# Side-chain swaps in a nanobody against a gamma-butyrobetaine hydroxylase-like domain

The target is a gamma-butyrobetaine hydroxylase-like N-terminal domain-containing protein from unclassified Candidatus Omnitrophota.

Target sequence: MENEEKIIPERIWQADQDTLAIRWLDRHESTYASRFLRSKCQCAVCVDELSGETRLRPGSVAEDIQPRELESVGRYGLRIHWSDGHKTGIYSFDFLRTICPCSECKAKET

Starting nanobody, numbered sequentially along its chain: QVQLVESGGGLVQAGGSLRLSCAASRSISNIFNLGWYRQAPGKQRELVADISFIGVAYYADSVKGRFTIARDNAKNTAYLQMNSLKPEDTAVYYCNAFTISGNEFDLWGQGTQVTVSS

Co-folded model of the target and the binder:
Amino acid sequence: MENEEKIIPERIWQADQDTLAIRWLDRHESTYASRFLRSKCQCAVCVDELSGETRLRPGSVAEDIQPRELESVGRYGLRIHWSDGHKTGIYSFDFLRTICPCSECKAKET
Amino acid sequence: QVQLVESGGGLVQAGGSLRLSCAASRSISNIFNLGWYRQAPGKQRELVADISFIGVAYYADSVKGRFTIARDNAKNTAYLQMNSLKPEDTAVYYCNAFTISGNEFDLWGQGTQVTVSS
Repeated sequence: MENEEKIIPERIWQADQDTLAIRWLDRHESTYASRFLRSKCQCAVCVDELSGETRLRPGSVAEDIQPRELESVGRYGLRIHWSDGHKTGIYSFDFLRTICPCSECKAKET
Repeated sequence: QVQLVESGGGLVQAGGSLRLSCAASRSISNIFNLGWYRQAPGKQRELVADISFIGVAYYADSVKGRFTIARDNAKNTAYLQMNSLKPEDTAVYYCNAFTISGNEFDLWGQGTQVTVSS
């Protein structure tokens, strides 16, 4: 990692009922819709370990999906318990920054 | 339900110090940010300082160098040391915590008055 500040969360909050927000130490702010985060879950139930492809079927994530519990995982990530009962996924802060959906971050993705 | 218990406010002369504390009333799975907002009469509530679960502190520009925030994760408690107090620091100080647990995700204390006389 070139700059640890871009993956260190300074602040985490709900921007609204459907949106988790993170302000990073480099002052960038990322917002994540609940459905977006749920669809990006990387656990073995959601992702084929060998191919890296999602096991989630199109449309399988409910439109009203919401986080029910948020837990830290050490200093490096979050575990999110979802309203559909799913709770096996860990979202590292590195991963969360990589998937930031803002136009600036998307323009840098290749 | 989780409640935030605030203490430490009061009246102090300019140049003096106060220490605020804020504790969760019972254990919750994780508190990610714990800190204080303040609101003076006729003004909007503003973030003063908070501290993340990994110990990263944030301070508003108006309090940098004078206020220090710390947290004790074992006790789910934050402390705000307020030094070199000025009359413009006079406000109601509200403890705030971010957590997601059931239907709760933005917890607020009832507020404590800080008054700095000139």

All structures and binding effects here are computational predictions, with nothing measured experimentally.

## Round 1: I54Y and S101E

I54Y in CDR2 with S101E in CDR3 is predicted to be very harmful relative to the baseline, the best design so far. The binder's Ile54 lies against target Pro9 and Arg75, making a backbone hydrogen bond to the latter, while its Ser101 only grazes target Arg68. The variant cannot be placed reliably, perhaps because tyrosine is too bulky.

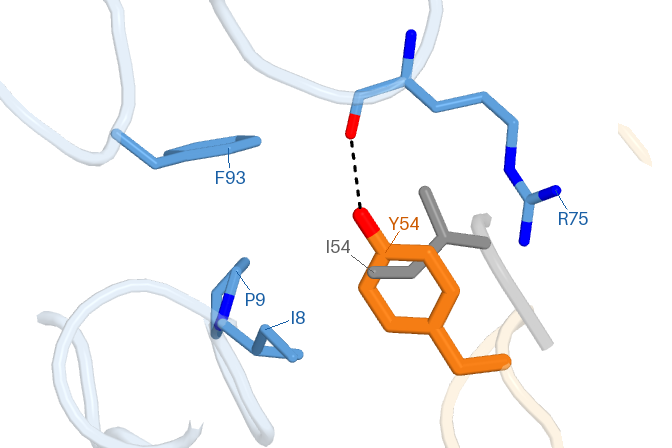
I54Y near target Pro9 and Arg75, with the old side chain gray, the new one orange and target residues blue. These views use one predicted model apiece and draw its polar contacts as dashes; the text follows the consensus of the predictions, so the two can differ.

## Round 2: N33G and N103E

Combining N33G in CDR1 with N103E in CDR3 is predicted to be harmless, without improving on the baseline. Glycine gives up Asn33's hydrogen bonds to the target backbone at Glu10 and Ile12, and binder Asp50 loses its salt bridge to target Arg11. The new Glu103 pairs with target Arg68, which may compensate.

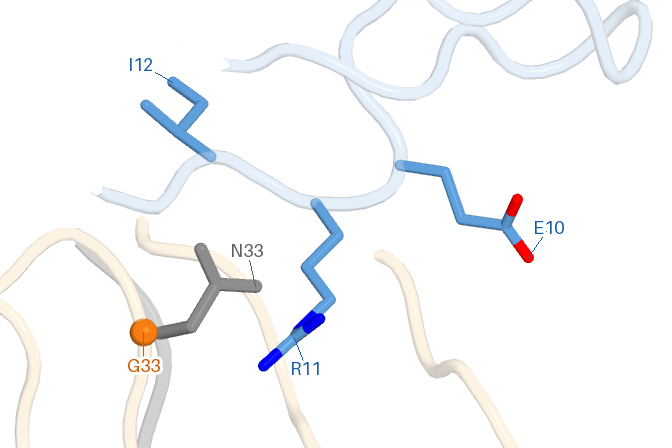
N33G beside target Glu10, Arg11 and Ile12.

## Round 3: F32K and D50Y

F32K in CDR1 and D50Y in CDR2 come out far behind in the prediction. Phe32 normally rests among target Ile12, Leu70, Glu71, Ser72 and Leu78, a largely hydrophobic patch ill suited to lysine's charge. Tyrosine cannot reproduce Asp50's salt bridge to target Arg11. Either swap could explain why no dependable binding mode emerges.

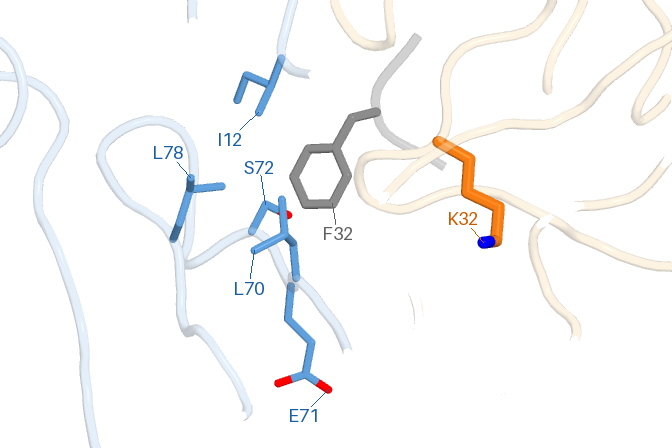
F32K with target Ile12, Leu70, Glu71, Ser72 and Leu78.

## Round 4: F32Y, I100L and S101Y

Together, F32Y, I100L and S101Y are predicted to be strongly harmful. Ile100, in CDR3, runs along target Pro67 to Leu70 and shares a backbone hydrogen bond with Leu70. Leucine's different branching, a hydroxyl on ring 32 or added bulk at 101 might disturb the fit, but the variant's placement is too uncertain to tell.

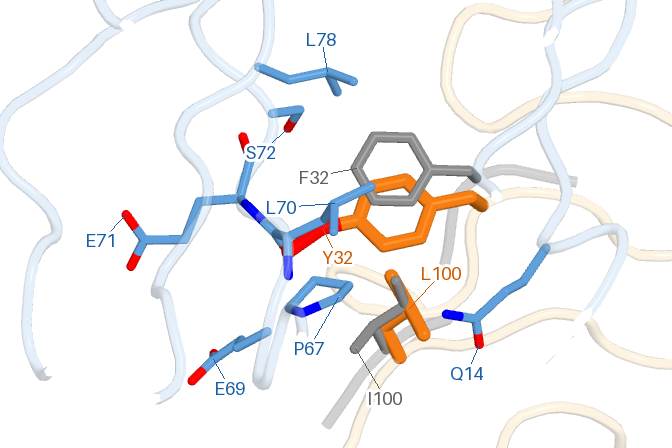
I100L and F32Y near target Pro67, Leu70 and Leu78.

## Round 5: S29G, N33K and Y58L

The prediction puts S29G and N33K in CDR1, with Y58L in CDR2, behind the baseline. Ser29 has no lasting target contact, and Tyr58 only brushes target Glu10. Asn33 sits against target Arg11, so lysine there may meet charge repulsion, although the model yields no trustworthy complex to check.

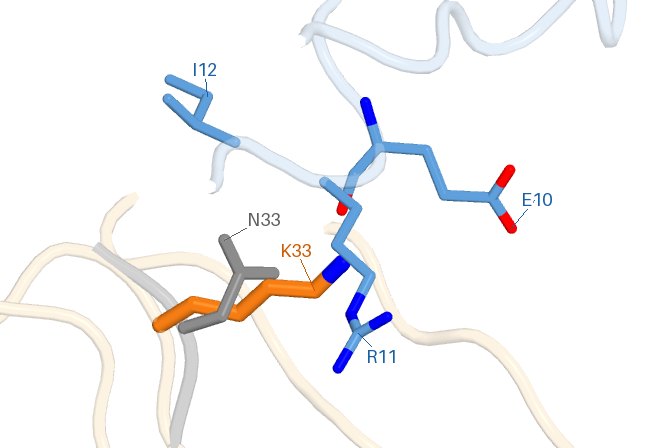
N33K laid onto the earlier design's pose, beside target Glu10, Arg11 and Ile12.

## Round 6: I54Y and Y58K

Pairing I54Y with Y58K is predicted to be very harmful. The binder again lacks a well-defined position, and Ile54's contacts with target Pro9 and Arg75 have no clear replacement. Tyr54 is shared with round 1, which casts suspicion on it without isolating it.

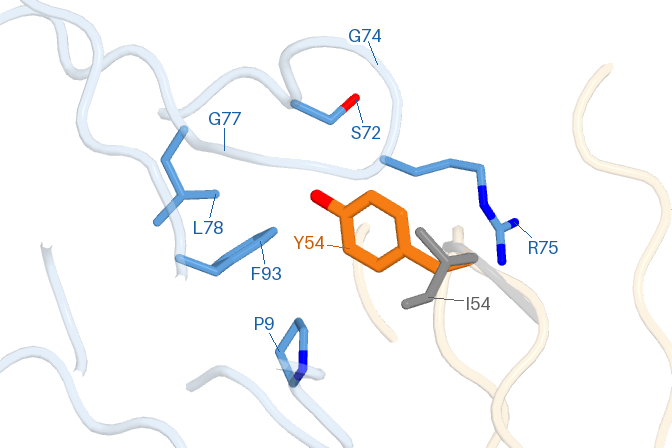
I54Y laid onto the earlier design's pose, near target Pro9, Arg75 and Phe93.

## Round 7: F53W and F98W

F53W in CDR2 and F98W in CDR3 come out behind in the prediction. Trp53 keeps phenylalanine's contacts with target Ser72 and Phe93 and adds Pro9 and Ile12. Trp98 still covers target Ile12, Trp13 and Gln14 but loses Leu70. Larger rings may reach farther while fitting less well.

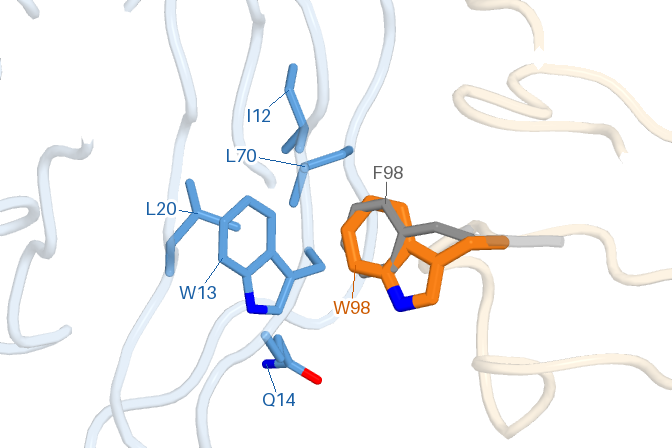
F98W with target Ile12, Trp13, Gln14 and Leu70.

## Round 8: F32L, I54L and S101R

The set F32L, I54L and S101R is predicted to be harmless, and the baseline stays. Leu32 loses target Glu71 and Ser72 but keeps Ile12, Leu70 and Leu78, suggesting that the hydrophobic contacts matter most. Leu54 retains target Pro9 and Arg75 without the backbone hydrogen bond. Arg101, like serine, hardly engages target Arg68.

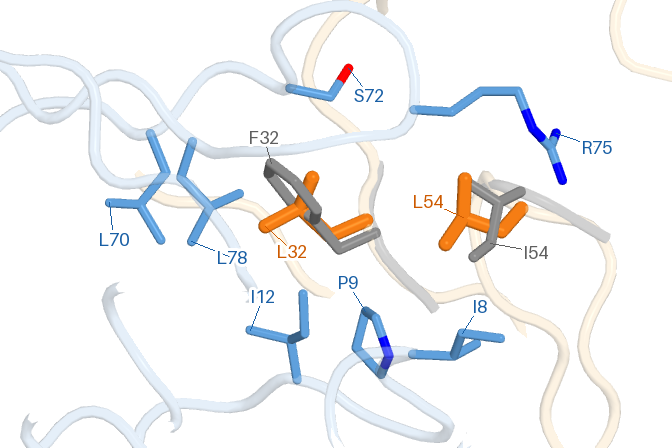
F32L and I54L near target Pro9, Ile12, Leu70, Arg75 and Leu78.

## Round 9: D50K, G102A and N103V

With D50K and the CDR3 swaps G102A and N103V, the design falls far behind in the prediction. Lysine replaces the acidic partner of target Arg11 with a like charge, a plausible cause. Gly102's backbone hydrogen bond to target Arg68 and Asn103's light contact there may also suffer, but no reliable arrangement is found.

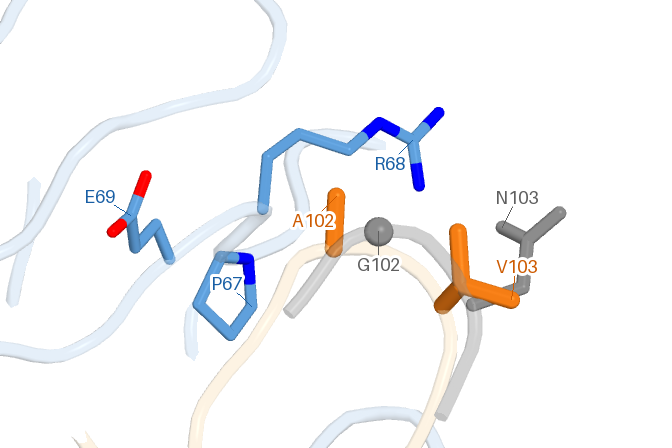
G102A and N103V laid onto the earlier design's pose, beside target Pro67, Arg68 and Glu69.

## Round 10: N33D and F98L

N33D plus F98L is predicted to be severely harmful. Aspartate lacks the amide with which Asn33 can donate hydrogen bonds to the target backbone, though glycine was tolerated in round 2. Leucine may underfill Phe98's site across target Ile12, Trp13, Gln14 and Leu70. With the docking unresolved, both explanations remain tentative.

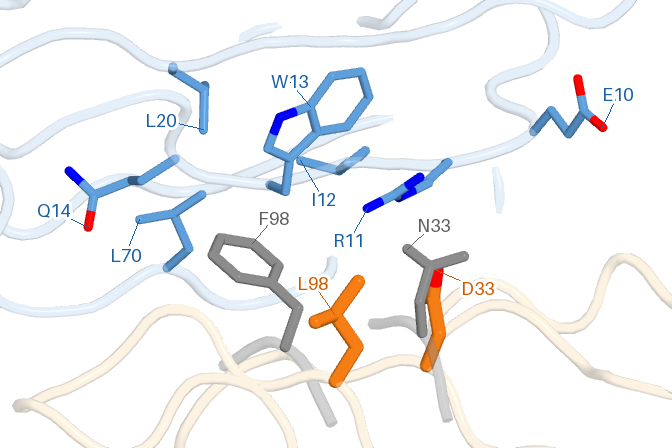
F98L and N33D with target residues Glu10 to Gln14 and Leu70.

## Round 11: I54L, S101K and G102D

I54L, S101K and G102D come out ahead in the prediction and become the baseline. Leu54 stays against target Pro9 and Arg75. Lys101 forms a salt bridge with target Glu69, which serine could not, while Asp102 only skims target Arg68 in place of glycine's backbone hydrogen bond. The new charge pair may explain the gain, but no swap is isolated.

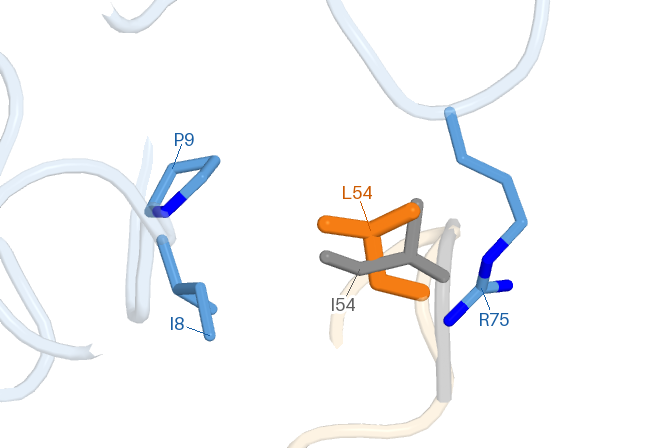
I54L beside target Ile8, Pro9 and Arg75.

## Round 12: N30D, L54Y and F98N

Introducing N30D in CDR1 with L54Y and F98N is predicted to be very harmful. Asn30 lies loosely near target Glu69 and Glu71, which could repel aspartate. Small, polar asparagine seems a poor substitute for Phe98 against target Ile12 and Leu70, and Tyr54 again accompanies an uncertain placement.

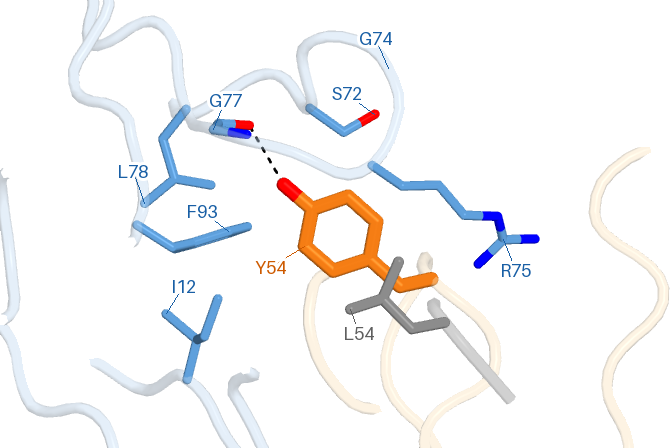
L54Y near target Ser72, Arg75, Leu78 and Phe93.

## Round 13: D50Q, L54F and K101R

D50Q, L54F and K101R leave the design far behind in the prediction. Neutral glutamine cannot form Asp50's salt bridge with target Arg11, and phenylalanine may crowd target Pro9 and Arg75. Arginine preserves the charge that Lys101 offers target Glu69, making it a less likely cause, though the complex cannot be modelled with confidence.

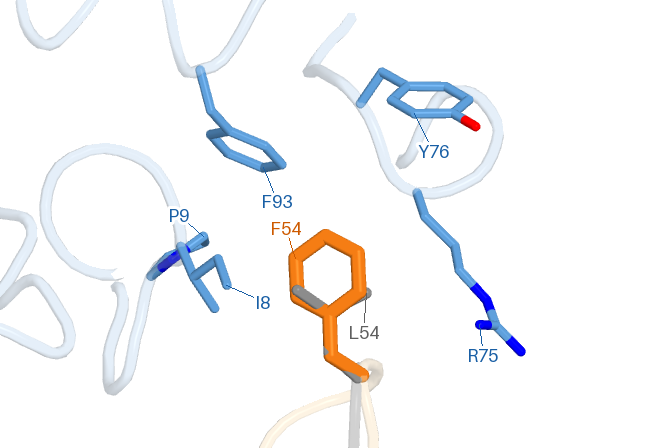
L54F with target Pro9, Arg75 and Phe93.

## Round 14: S52N and N103G

S52N in CDR2 with N103G is predicted to be helpful, and both are carried forward. Where serine scarcely reaches, the longer Asn52 hydrogen-bonds to the target backbone at Pro9 and Glu10. Gly103 gains a backbone hydrogen bond with target Arg68, perhaps through added flexibility. Binder Asp50 also settles against target Arg11 as Asn33 leaves it.

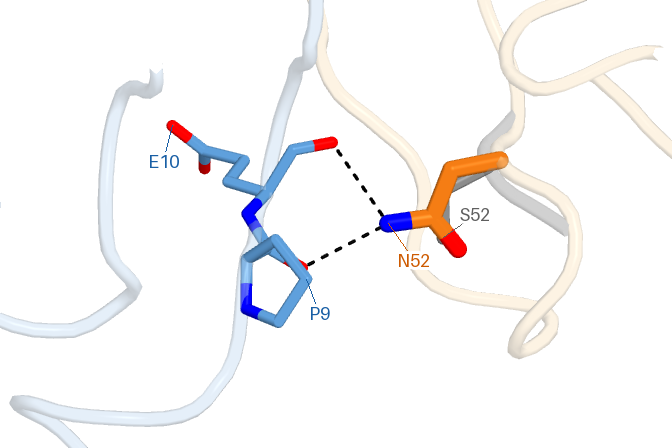
S52N beside target Pro9 and Glu10.

## Round 15: Y58S, F98Q and I100N

The polar swaps Y58S, F98Q and I100N are predicted to be strongly harmful. Ser58 hydrogen-bonds to target Glu10 but leaves Arg11. Gln98 abandons phenylalanine's site for target Arg11, which loses its hydrogen bond to binder Tyr37. Asn100 keeps its backbone bond with target Leu70 but releases Pro67, Arg68 and Glu69. The new hydrogen bonds apparently cannot repay the lost packing.

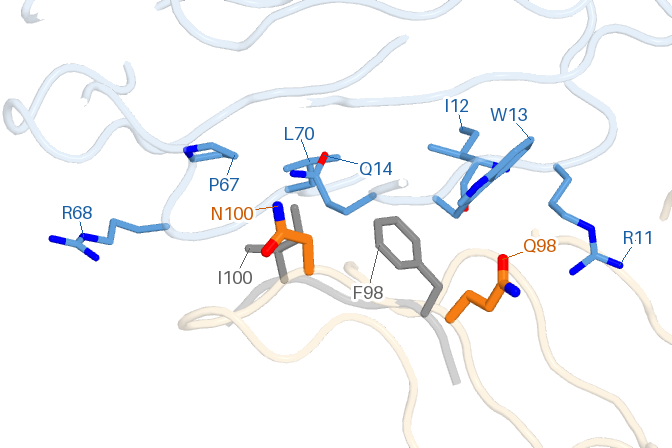
I100N and F98Q near target Arg11, Ile12, Gln14, Arg68 and Leu70.

## Round 16: F53Y and Y58R

F53Y with Y58R comes out level in the prediction and is not kept. Tyr53 holds target Ser72 but loses Phe93. Arg58 retains tyrosine's contacts with target Glu10 and Arg11, while binder Leu47 and Asp50 lose packing against Arg11. Attraction to the glutamate may offset having two arginines so close.

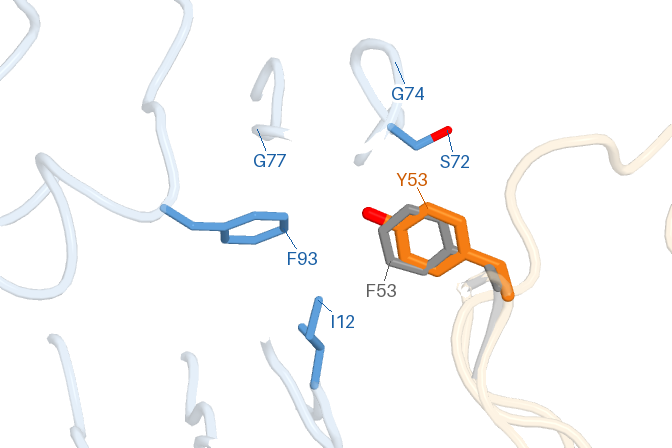
F53Y near target Ser72 and Phe93.

## Round 17: L54A and V56M

Two CDR2 swaps, L54A and V56M, are predicted to be harmful. Ala54 keeps target Arg75 but no longer reaches Pro9, which binder Phe53 now contacts. Met56 meets target Ile8 instead of Glu10, and binder Tyr58 loses Glu10 too. The loop's fit to this stretch probably loosens.

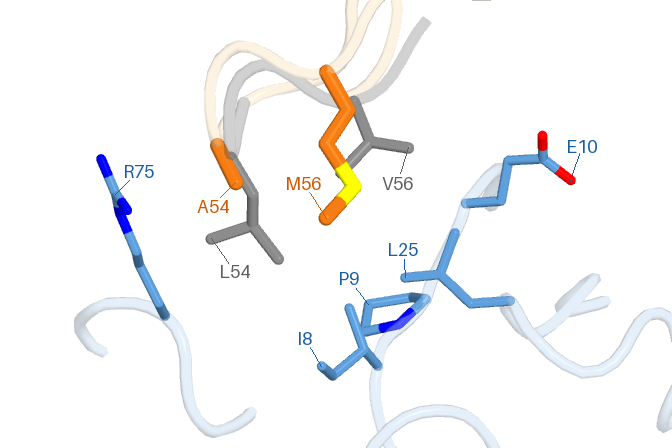
V56M and L54A with target Ile8, Pro9, Glu10 and Arg75.

## Round 18: N33Q and A57P

N33Q with A57P in CDR2 comes out ahead in the prediction, giving a new baseline. The longer Gln33 keeps the hydrogen bond to target Ile12's backbone and restores contact with Arg11. Pro57, like alanine, only brushes target Glu10, but it may stiffen the loop, and neighbouring Tyr58 now reaches target Arg23. Either swap could contribute.

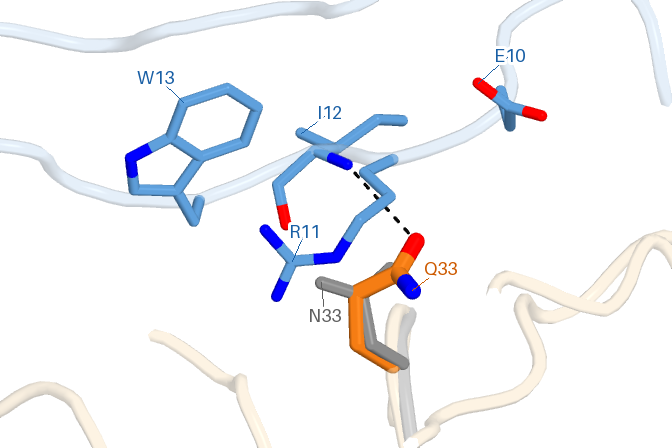
N33Q beside target Glu10, Arg11, Ile12 and Trp13.

## Round 19: F53Y and D102N

F53Y and D102N are predicted to be harmless but bring no gain, so neither is adopted. Tyr53 again keeps target Ser72 and loses Phe93. In this baseline Asp102 shares a backbone hydrogen bond with target Arg68, and asparagine preserves it, suggesting that the negative charge is dispensable.

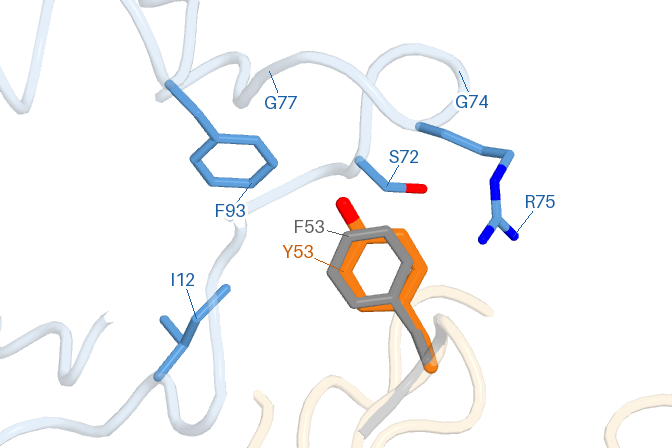
F53Y with target Ser72, Arg75 and Phe93.

## The final design

The best design is that of round 18, carrying N33Q, S52N, I54L, A57P, S101K, G102D and N103G. It comes out far ahead of the start in the prediction, with a confidently modelled interface.

Final sequence: QVQLVESGGGLVQAGGSLRLSCAASRSISNIFQLGWYRQAPGKQRELVADINFLGVPYYADSVKGRFTIARDNAKNTAYLQMNSLKPEDTAVYYCNAFTIKDGEFDLWGQGTQVTVSS

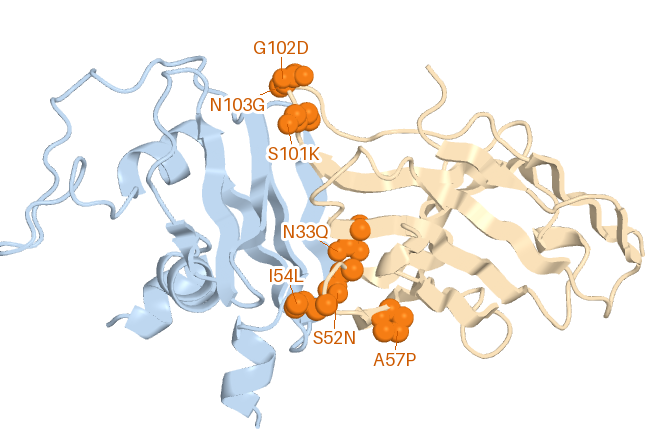
The final complex, with the target pale blue, the binder pale orange and side chains that differ from the start as orange spheres.

## What the target wants from a binder

The predictions favor hydrophobic side chains around target Leu70: phenylalanine or leucine at binder position 32, phenylalanine at 98 and isoleucine at 100. Phenylalanine or tyrosine suits 53, and a medium-sized aliphatic residue suits 54, against target Pro9 and Arg75.

They also favor surrounding target Arg11 with the binder's Asp50, Tyr58 and framework residues Tyr37 and Leu47. Neutral amides at binder positions 33 and 52 bond to the exposed target backbone, while the CDR3 backbone at 100, 102 and 103 pairs with target Leu70 and Arg68. Lys101 arrives with a predicted gain, but its salt bridge to target Glu69 is absent from the final model.

Because swaps always come in groups, the cautions are inferences. The predictions disfavor replacing binder Asp50 or Phe98, putting an aromatic ring or alanine at 54, placing a charge at 32 or 33, and trading hydrophobic packing at 98 and 100 for polar contacts.